A binder at this site has to satisfy a chemically mixed surface, where aromatic rings and a proline lie among amides, charged side chains and exposed backbone, on helices and the loops beside them. The target is the plasmid maintenance system antidote protein from Syntrophus aciditrophicus, or possibly one domain of it, and the binder is a nanobody. Every structure and every statement about binding here comes from calculation, not experiment.

Target sequence: MNQEVDMKDQSLTLTSPGKILYEKYMLPNGLSVSDLARNIDVSPEKINGIIDDRRAISADIALRLGEFFDVSPRMWLELQLDYSITKCSLNSPELSPASMEAVA

Starting nanobody: QVQLVESGGGLVQPRGSLRLSCAASGFTLGEYLVSWYRQAPGKEREMVSTISRDGGRTNYSDSVKGRFTISRDNAKNTVYLHMNSLKPEDTAVYYCNAMRGTESPWGQGTQVTVSS

Computed backbone of the complex, before any changes:
């Protein structure tokens, strides 16, 4: 129960940057996709793609989100980086990101 | 306590004007992006306008552009929505929201009613 749940729980705790954008930034401020897209001057389709985990957050989008929400653009890129590596590692174990855990 | 309080709503005739105020207490509103939203009965809440922390950038929904003006007076800890050329379609409860990072305080709302 506990070890197999840990693997599935990692999937349950693995939160895409798009889910963070939607749940922690957009919903509390009442922002629709069209509202956000208009305010950061991007297409609504880019925002939908990020929310639906079909599009990664680019540096351009990270800069725009950082300015709008008053958070570091680096935060968005780090969320995307960590998510992308973890997701890939879970789907392809031979590509373990052990070297990414070395800094301390 | 952190609070936003809207005021200035009321009943107005078509093509009339109102000024809404959003006053903050317990925090410095000048550190926040401020938005006005509105919600008509049976409709989804919609963004009306935003103003940046220093007031240098504003944004308006298409439905109000050219008729509404958002402004801020950070010395008074207050944001305003100047509404001109009001239409019955503008009838709604108007809310202000302050945003910084994950901070998202909301006001309680003020009713604007434009007679038909």
């Amino acid at each position: 129960m506990n070890q197999e749940v840990d693997m599935k729980d990692q999937s349950l705790t693995l939160t895409s940057p798009g889910k963070i954008l939607y749940e922690k930034y957009m919903l509390p401020n009442g922002l629709s996709v069209s509202d956000l897209a208009r305010n950061i001057d991007v297409s609504p389709e880019k925002i939908n793609g990020i929310i639906d985990d079909r599009r990664a957050i680019s540096a351009d989008i990270a800069l725009r989100l950082g300015e709008f929400f008053d958070v570091s653009p680096r935060m968005w890129l780090e969320l995307q980086l960590d998510y992308s590596i973890t997701k890939c590692s879970l789907n392809s174990p031979e590509l373990s990101p052990a070297s990414m855990e070395a800094v301390a | 306590q952190v609070q936003l309080v809207e005021s200035g709503g009321g009943l107005v005739q078509p093509r009339g004007s109102l000024r809404l105020s959003c006053a903050a207490s317990g925090f410095t509103l000048g550190e926040y992006l401020v938005s006005w939203y509105r919600q008509a009965p049976g409709k989804e809440r919609e963004m009306v306008s935003t103003i940046s922390r220093d007031g240098g950038r504003t944004n308006y929904s298409d439905s109000v552009k050219g008729r509404f003006t958002i402004s801020r007076d950070n010395a008074k800890n207050t944001v305003y929505l100047h509404m001109n050329s009001l239409k019955p379609e503008d009838t709604a409860v108007y809310y202000c929201n302050a945003m910084r990072g994950t901070e998202s305080p909301w006001g309680q709302g003020t009713q604007v009613t434009v007679s038909s």

Numbering runs sequentially along each chain, without an antibody scheme. In the starting model, the nanobody's CDR3 lies across the target's Tyr25, Pro28, Asn29, Phe68, Phe69 and Asp70, while CDR2 reaches Arg38, Asn39, Glu67 and Asp70. CDR1 and the framework add further contacts. Each mutant is made from, and compared with, the running best, which is initially the starting nanobody.

## Mutant 1

Changing asparagine 59 to histidine and alanine 98 to asparagine sends computed binding down sharply. In CDR2, Asn59 hydrogen-bonds to the target's Arg38 and rests against Arg38 and Asn39, whereas Ala98 in CDR3 only grazes the target's Asn29. The mutant cannot be placed reliably, and this pair alone does not show which change is responsible.

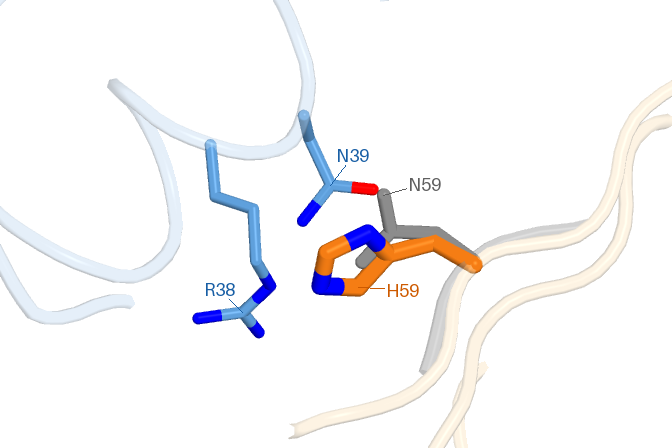
Asparagine 59 to histidine, overlaid on the earlier pose near Arg38 and Asn39, with the old side chain gray, the new one orange and target residues blue. Throughout, dashed lines are the polar contacts of just the one model drawn; the text goes by what most predictions agree on, which may be fewer bonds.

## Mutant 2

With asparagine 97 to leucine and alanine 98 to histidine, both in CDR3, the nanobody is predicted to bind far worse. Leucine cannot reproduce the hydrogen bond from Asn97 to the target's Asn29 and hardly reaches that residue, while His98 has no stable partner. Contacts appear with the target's Lys24, Arg38 and Asn39, but packing on Asp70 and Pro28 is lost, suggesting that the whole interface shifts.

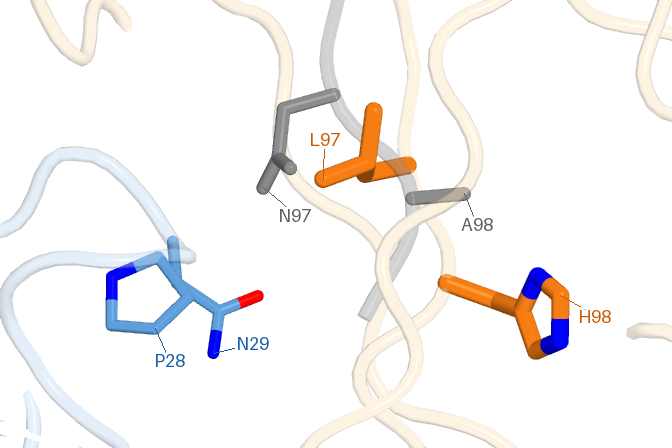
Asparagine 97 to leucine and alanine 98 to histidine, with the target's Pro28 and Asn29.

## Mutant 3

The CDR3 pair glycine 101 to arginine and serine 104 to aspartate is predicted to be strongly deleterious. Gly101 originally makes a backbone-to-backbone hydrogen bond with the target's Phe69, and Ser104 lies against its Pro28. No dependable pose emerges. Charge may be poorly accommodated beside these nonpolar residues, though neither change is tested alone.

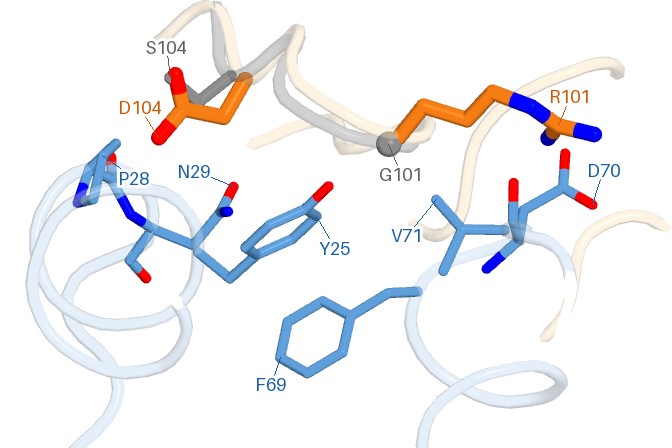
Glycine 101 to arginine and serine 104 to aspartate, overlaid on the earlier pose near the target's Tyr25, Pro28, Phe69 and Asp70.

## Mutant 4

Predicted affinity decreases when threonine 102 is changed to tyrosine. Both side chains pack against the target's Tyr25, so the ring finds no new partner. Framework Met47 gains contact with the target's Leu31, but Asn97 loses its hydrogen bond to Asn29, perhaps because the extra bulk displaces CDR3.

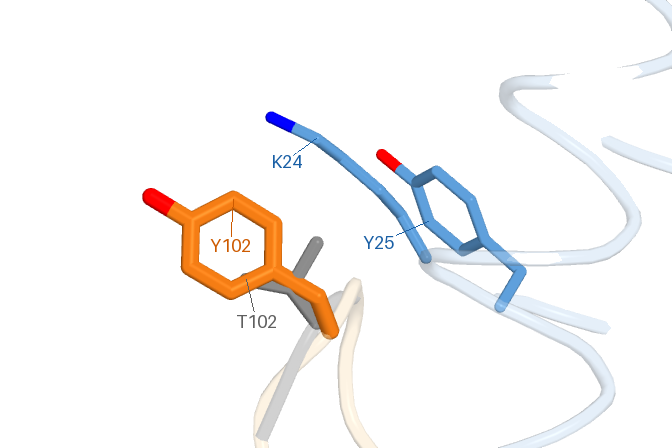
Threonine 102 to tyrosine, with the target's Lys24 and Tyr25.

## Mutant 5

Alanine 98 to asparagine, on its own, has a large negative predicted effect, and no reliable complex forms in the model. The alanine's marginal contact with the target's Asn29 does not explain this; a small side chain may be needed to maintain the shape of CDR3. This change could by itself account for mutant 1, leaving the effect of His59 unknown.

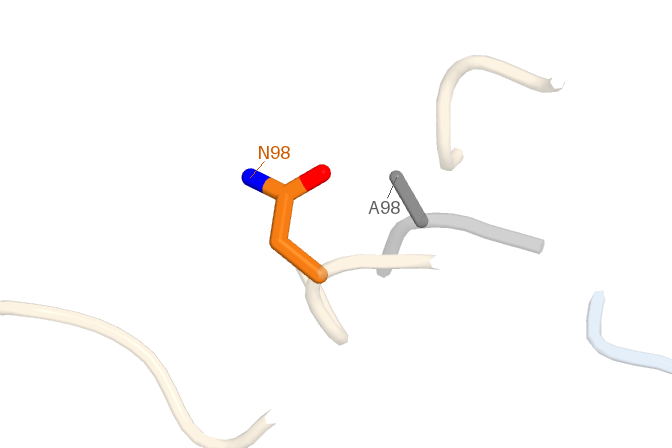
Alanine 98 to asparagine, with no target residue near enough to draw.

## Mutant 6

Changing arginine 57 to phenylalanine in CDR2 makes computed binding fall steeply. Arg57 forms a salt bridge with the target's Glu67, which an uncharged ring cannot replace. The mutant has no trustworthy pose, suggesting that this charge pair helps to anchor the nanobody.

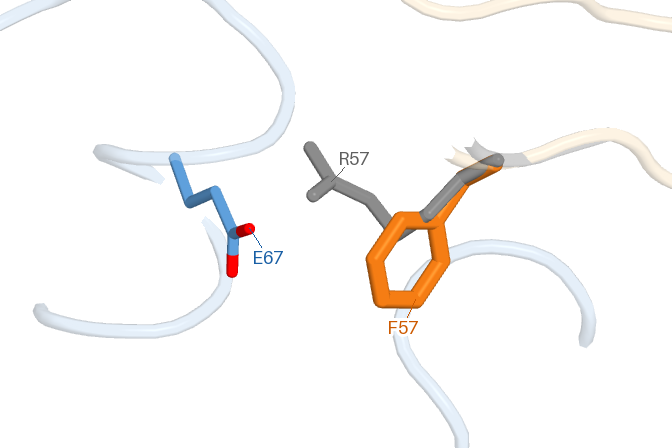
Arginine 57 to phenylalanine, overlaid on the earlier pose beside the target's Glu67.

## Mutant 7

The combination of leucine 33 to phenylalanine and asparagine 59 to aspartate is predicted to bind much worse. Leu33 in CDR1 packs against the target's Phe68, and Asn59 engages its Arg38 and Asn39. An aromatic partner for Phe68 and an acid for Arg38 are chemically plausible, yet the mutant cannot be positioned with confidence, and the two effects cannot be separated.

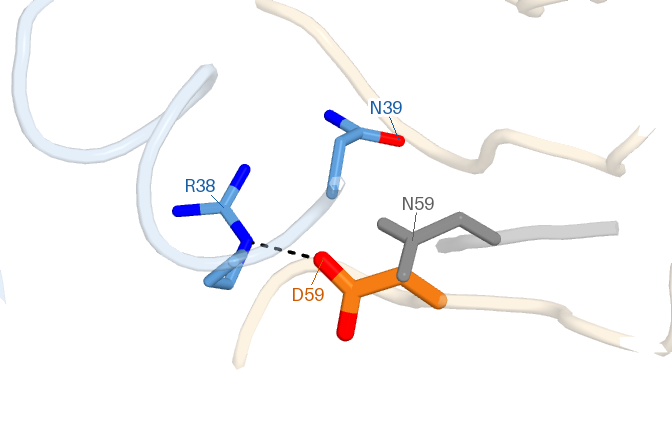
Asparagine 59 to aspartate, with the target's Arg38 and Asn39.

## Mutant 8

Pairing asparagine 59 to aspartate with glycine 101 to serine causes a large decrease in predicted affinity. Asp59 forms a salt bridge with the target's Arg38 but no longer packs on Asn39, and Ser101 retains the backbone bond to Phe69. Ser104 gains a hydrogen bond to the target's Asn29, while Arg57 abandons Glu67 for the backbone of Asn39. The new salt bridge may therefore come at the expense of a more valuable one.

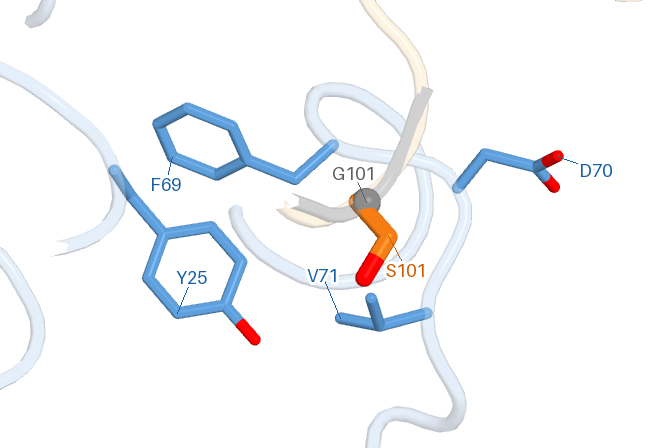
Glycine 101 to serine, with the target's Tyr25, Phe69, Asp70 and Val71.

## Mutant 9

Arginine 100 to asparagine with threonine 102 to phenylalanine is predicted to be highly deleterious. Arg100 lies against the target's Asp70, whereas the shorter, neutral Asn100 only brushes it and its neighbours. Phe102 fails to keep the contact with Tyr25. Met47 picks up the target's Leu31, but contacts with Pro28, Asn29 and Gly30 are lost. As in mutant 4, an aromatic residue at 102 accompanies loss of the Asn97 hydrogen bond.

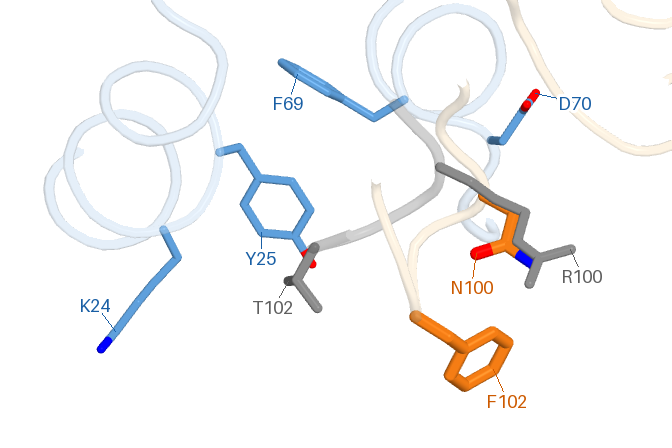
Arginine 100 to asparagine and threonine 102 to phenylalanine, with the target's Lys24, Tyr25, Phe69 and Asp70.

## Mutant 10

Computed binding drops heavily on changing asparagine 97 to tryptophan and methionine 99 to histidine. Asn97 hydrogen-bonds to the target's Asn29, and the flexible, nonpolar Met99 fits against Asn29, Phe68 and Phe69. Rigid rings may not fit this central region, although without a credible pose the cause remains uncertain.

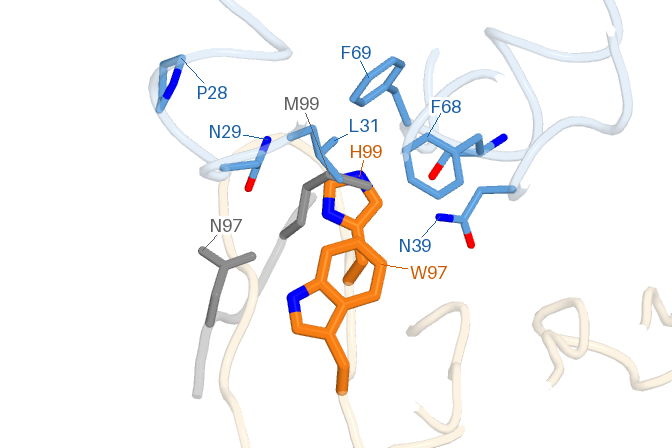
Asparagine 97 to tryptophan and methionine 99 to histidine, with target residues including Asn29, Phe68 and Phe69.

## Mutant 11

Glycine 101 to asparagine is predicted to be beneficial. Asn101 preserves the backbone hydrogen bond with the target's Phe69, and it also hydrogen-bonds to Tyr25 and packs against Val71. A modest, neutral amide apparently reaches partners unavailable to glycine without disturbing the main chain. This mutant becomes the running best.

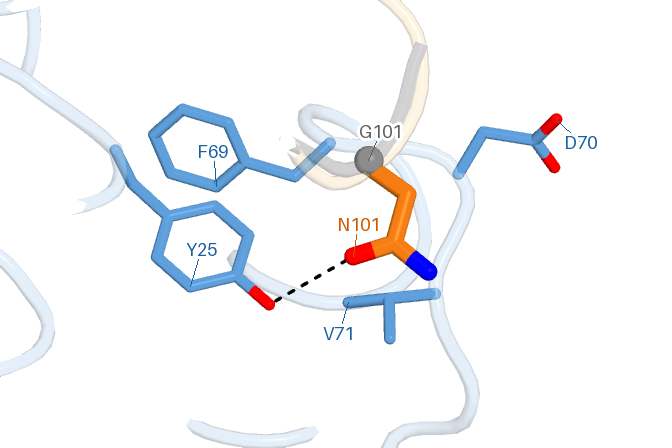
Glycine 101 to asparagine, with the target's Tyr25, Phe69, Asp70 and Val71.

## Mutant 12

On the Asn101 background, asparagine 59 to threonine lowers predicted affinity. Thr59 hydrogen-bonds to and packs on the target's Asn39, but gives up Arg38, possibly because it is too short. Elsewhere, Ser104 gains a bond to the backbone of the target's Pro28, while Asn97 loses its bond to Asn29.

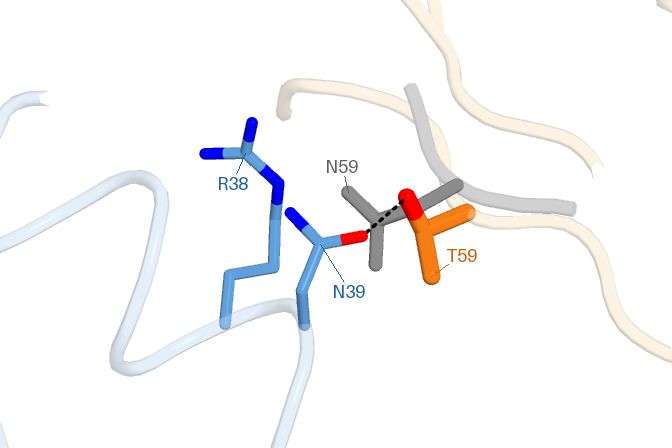
Asparagine 59 to threonine, with the target's Arg38 and Asn39.

## Mutant 13

The predicted effect of threonine 50 to serine together with serine 104 to histidine is positive. In CDR2, Ser50 keeps the hydrogen bond that Thr50 makes to the target's Asn39 in the running best. In CDR3, His104 lies against Pro28 as serine does. A ring may cover proline better, but the partners are unchanged and neither change can be credited alone. Both are carried forward with Asn101 in the new running best.

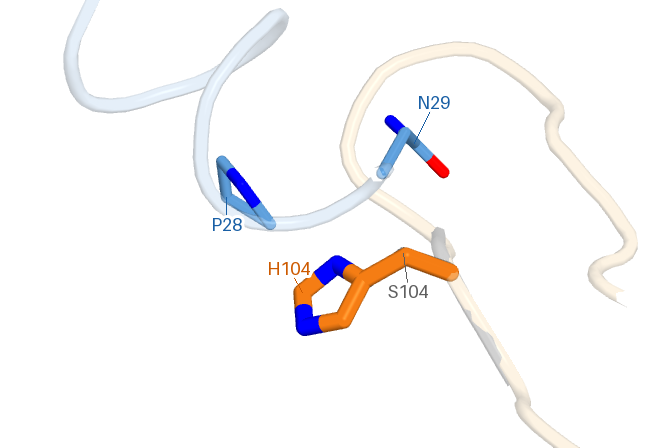
Serine 104 to histidine, with the target's Pro28 and Asn29.

## Mutant 14

With asparagine 59 changed to arginine, the nanobody is predicted to bind worse. Arg59 forms a salt bridge with the target's Asp41, packs on Asn39 and hydrogen-bonds to its backbone, but it loses Arg38. Threonine loses the same partner, which suggests that engaging Arg38 is worth more than these alternatives.

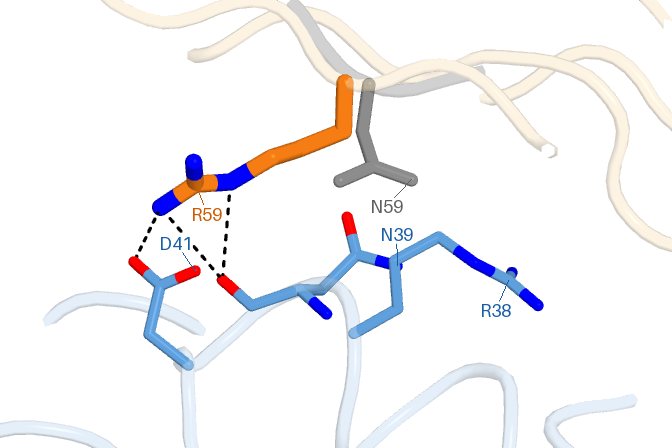
Asparagine 59 to arginine, with the target's Arg38, Asn39 and Asp41.

## Mutant 15

Arginine 53 to lysine, in CDR2, is predicted to be about neutral. In the running best, Arg53 packs against the target's Asp70, forms a salt bridge with it and hydrogen-bonds to the backbone of Glu67. Lys53 retains only the salt bridge, while Asn59 gains a bond to the backbone of Arg38. The positive charge thus appears to be the main requirement. The running best keeps arginine.

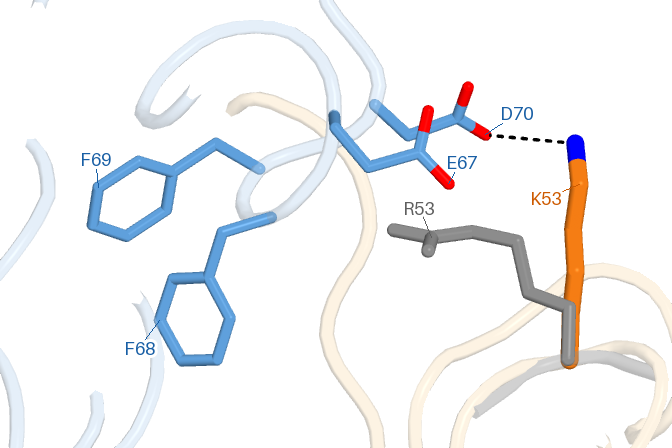
Arginine 53 to lysine, with the target's Glu67, Phe68, Phe69 and Asp70.

## Mutant 16

Changing arginine 57 to valine and histidine 104 to valine brings computed binding far down. The first removes the charge that pairs with the target's Glu67, and the second replaces the ring lying on Pro28. No convincing pose results. This agrees with mutant 6, where replacing Arg57 is enough, so it says little about Val104.

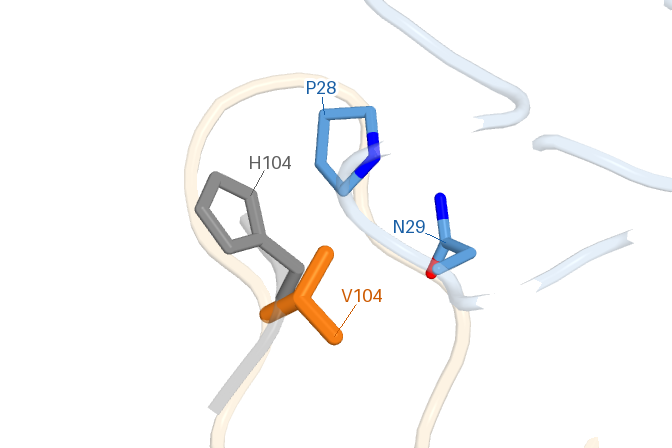
Histidine 104 to valine, with the target's Pro28 and Asn29.

## Mutant 17

Serine 50 to arginine combined with arginine 100 to aspartate greatly decreases predicted affinity, and the placement becomes unreliable. A long cation replaces the small hydroxyl that bonds to the target's Asn39. Arg100, which in the running best forms a salt bridge with the target's Asp70, becomes a like charge. Crowding, repulsion or both could be responsible.

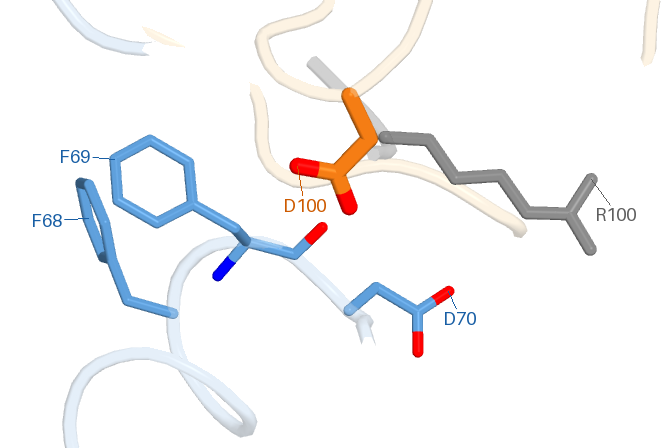
Arginine 100 to aspartate, overlaid on the earlier pose near the target's Phe68, Phe69 and Asp70.

## Mutant 18

Arginine 53 to phenylalanine is predicted to be severely deleterious. The ring can supply neither the salt bridge to the target's Asp70 nor the hydrogen bond to the Glu67 backbone, and the model finds no secure pose. Since lysine is tolerated, loss of charge is the likely cause.

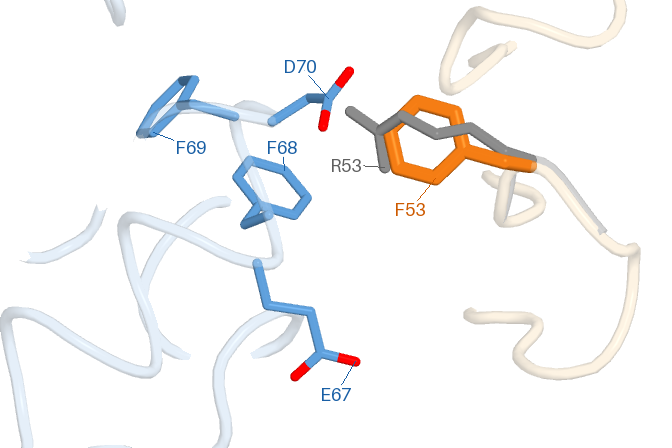
Arginine 53 to phenylalanine, overlaid on the earlier pose near the target's Glu67, Phe68, Phe69 and Asp70.

## What the predictions favor

The best design overall is mutant 13, which carries threonine 50 to serine, glycine 101 to asparagine and serine 104 to histidine. It is predicted to bind better than the starting nanobody, and its interface is modelled with confidence.

Final nanobody: QVQLVESGGGLVQPRGSLRLSCAASGFTLGEYLVSWYRQAPGKEREMVSSISRDGGRTNYSDSVKGRFTISRDNAKNTVYLHMNSLKPEDTAVYYCNAMRNTEHPWGQGTQVTVSS

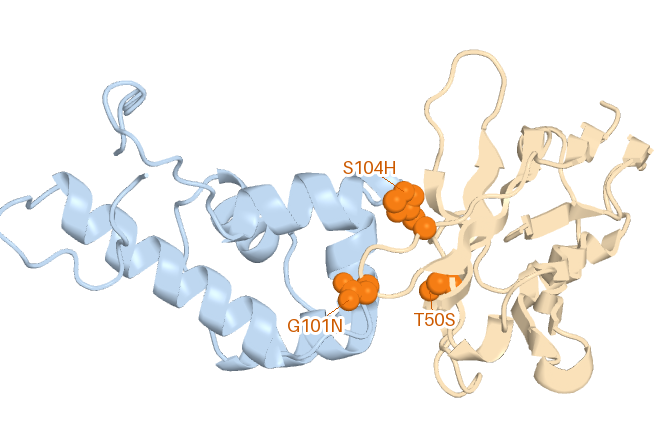
The final complex, with the target pale blue, the nanobody pale orange and the side chains that differ from the start as orange spheres.

The predictions favor positive charges facing the target's acidic residues: arginine at nanobody position 57 for Glu67, and arginine or lysine at 53 for Asp70. Arg100 also pairs with Asp70, although it is never changed alone. Neutral polar side chains suit the neighbouring sites, with Asn101 for the target's Tyr25 and Val71, Asn59 for Arg38, Asn97 for Asn29, and a small hydroxyl at 50 for Asn39. The backbone bond from position 101 to Phe69 is retained.

The best model also keeps the nanobody's Leu33 and Met99 against the target's phenylalanines, Thr102 on Tyr25 and His104 on Pro28. Framework Tyr37, Met47 and Trp106, which are never varied, cover the target's Pro28, Asn29, Gly30 and Asp35.

The predictions argue against uncharged replacements at 53 or 57, enlarging Ala98, aromatic residues at 102, and exchanging an established contact for a new salt bridge. They favor modest changes that leave the existing charge pairs and hydrogen bonds in place.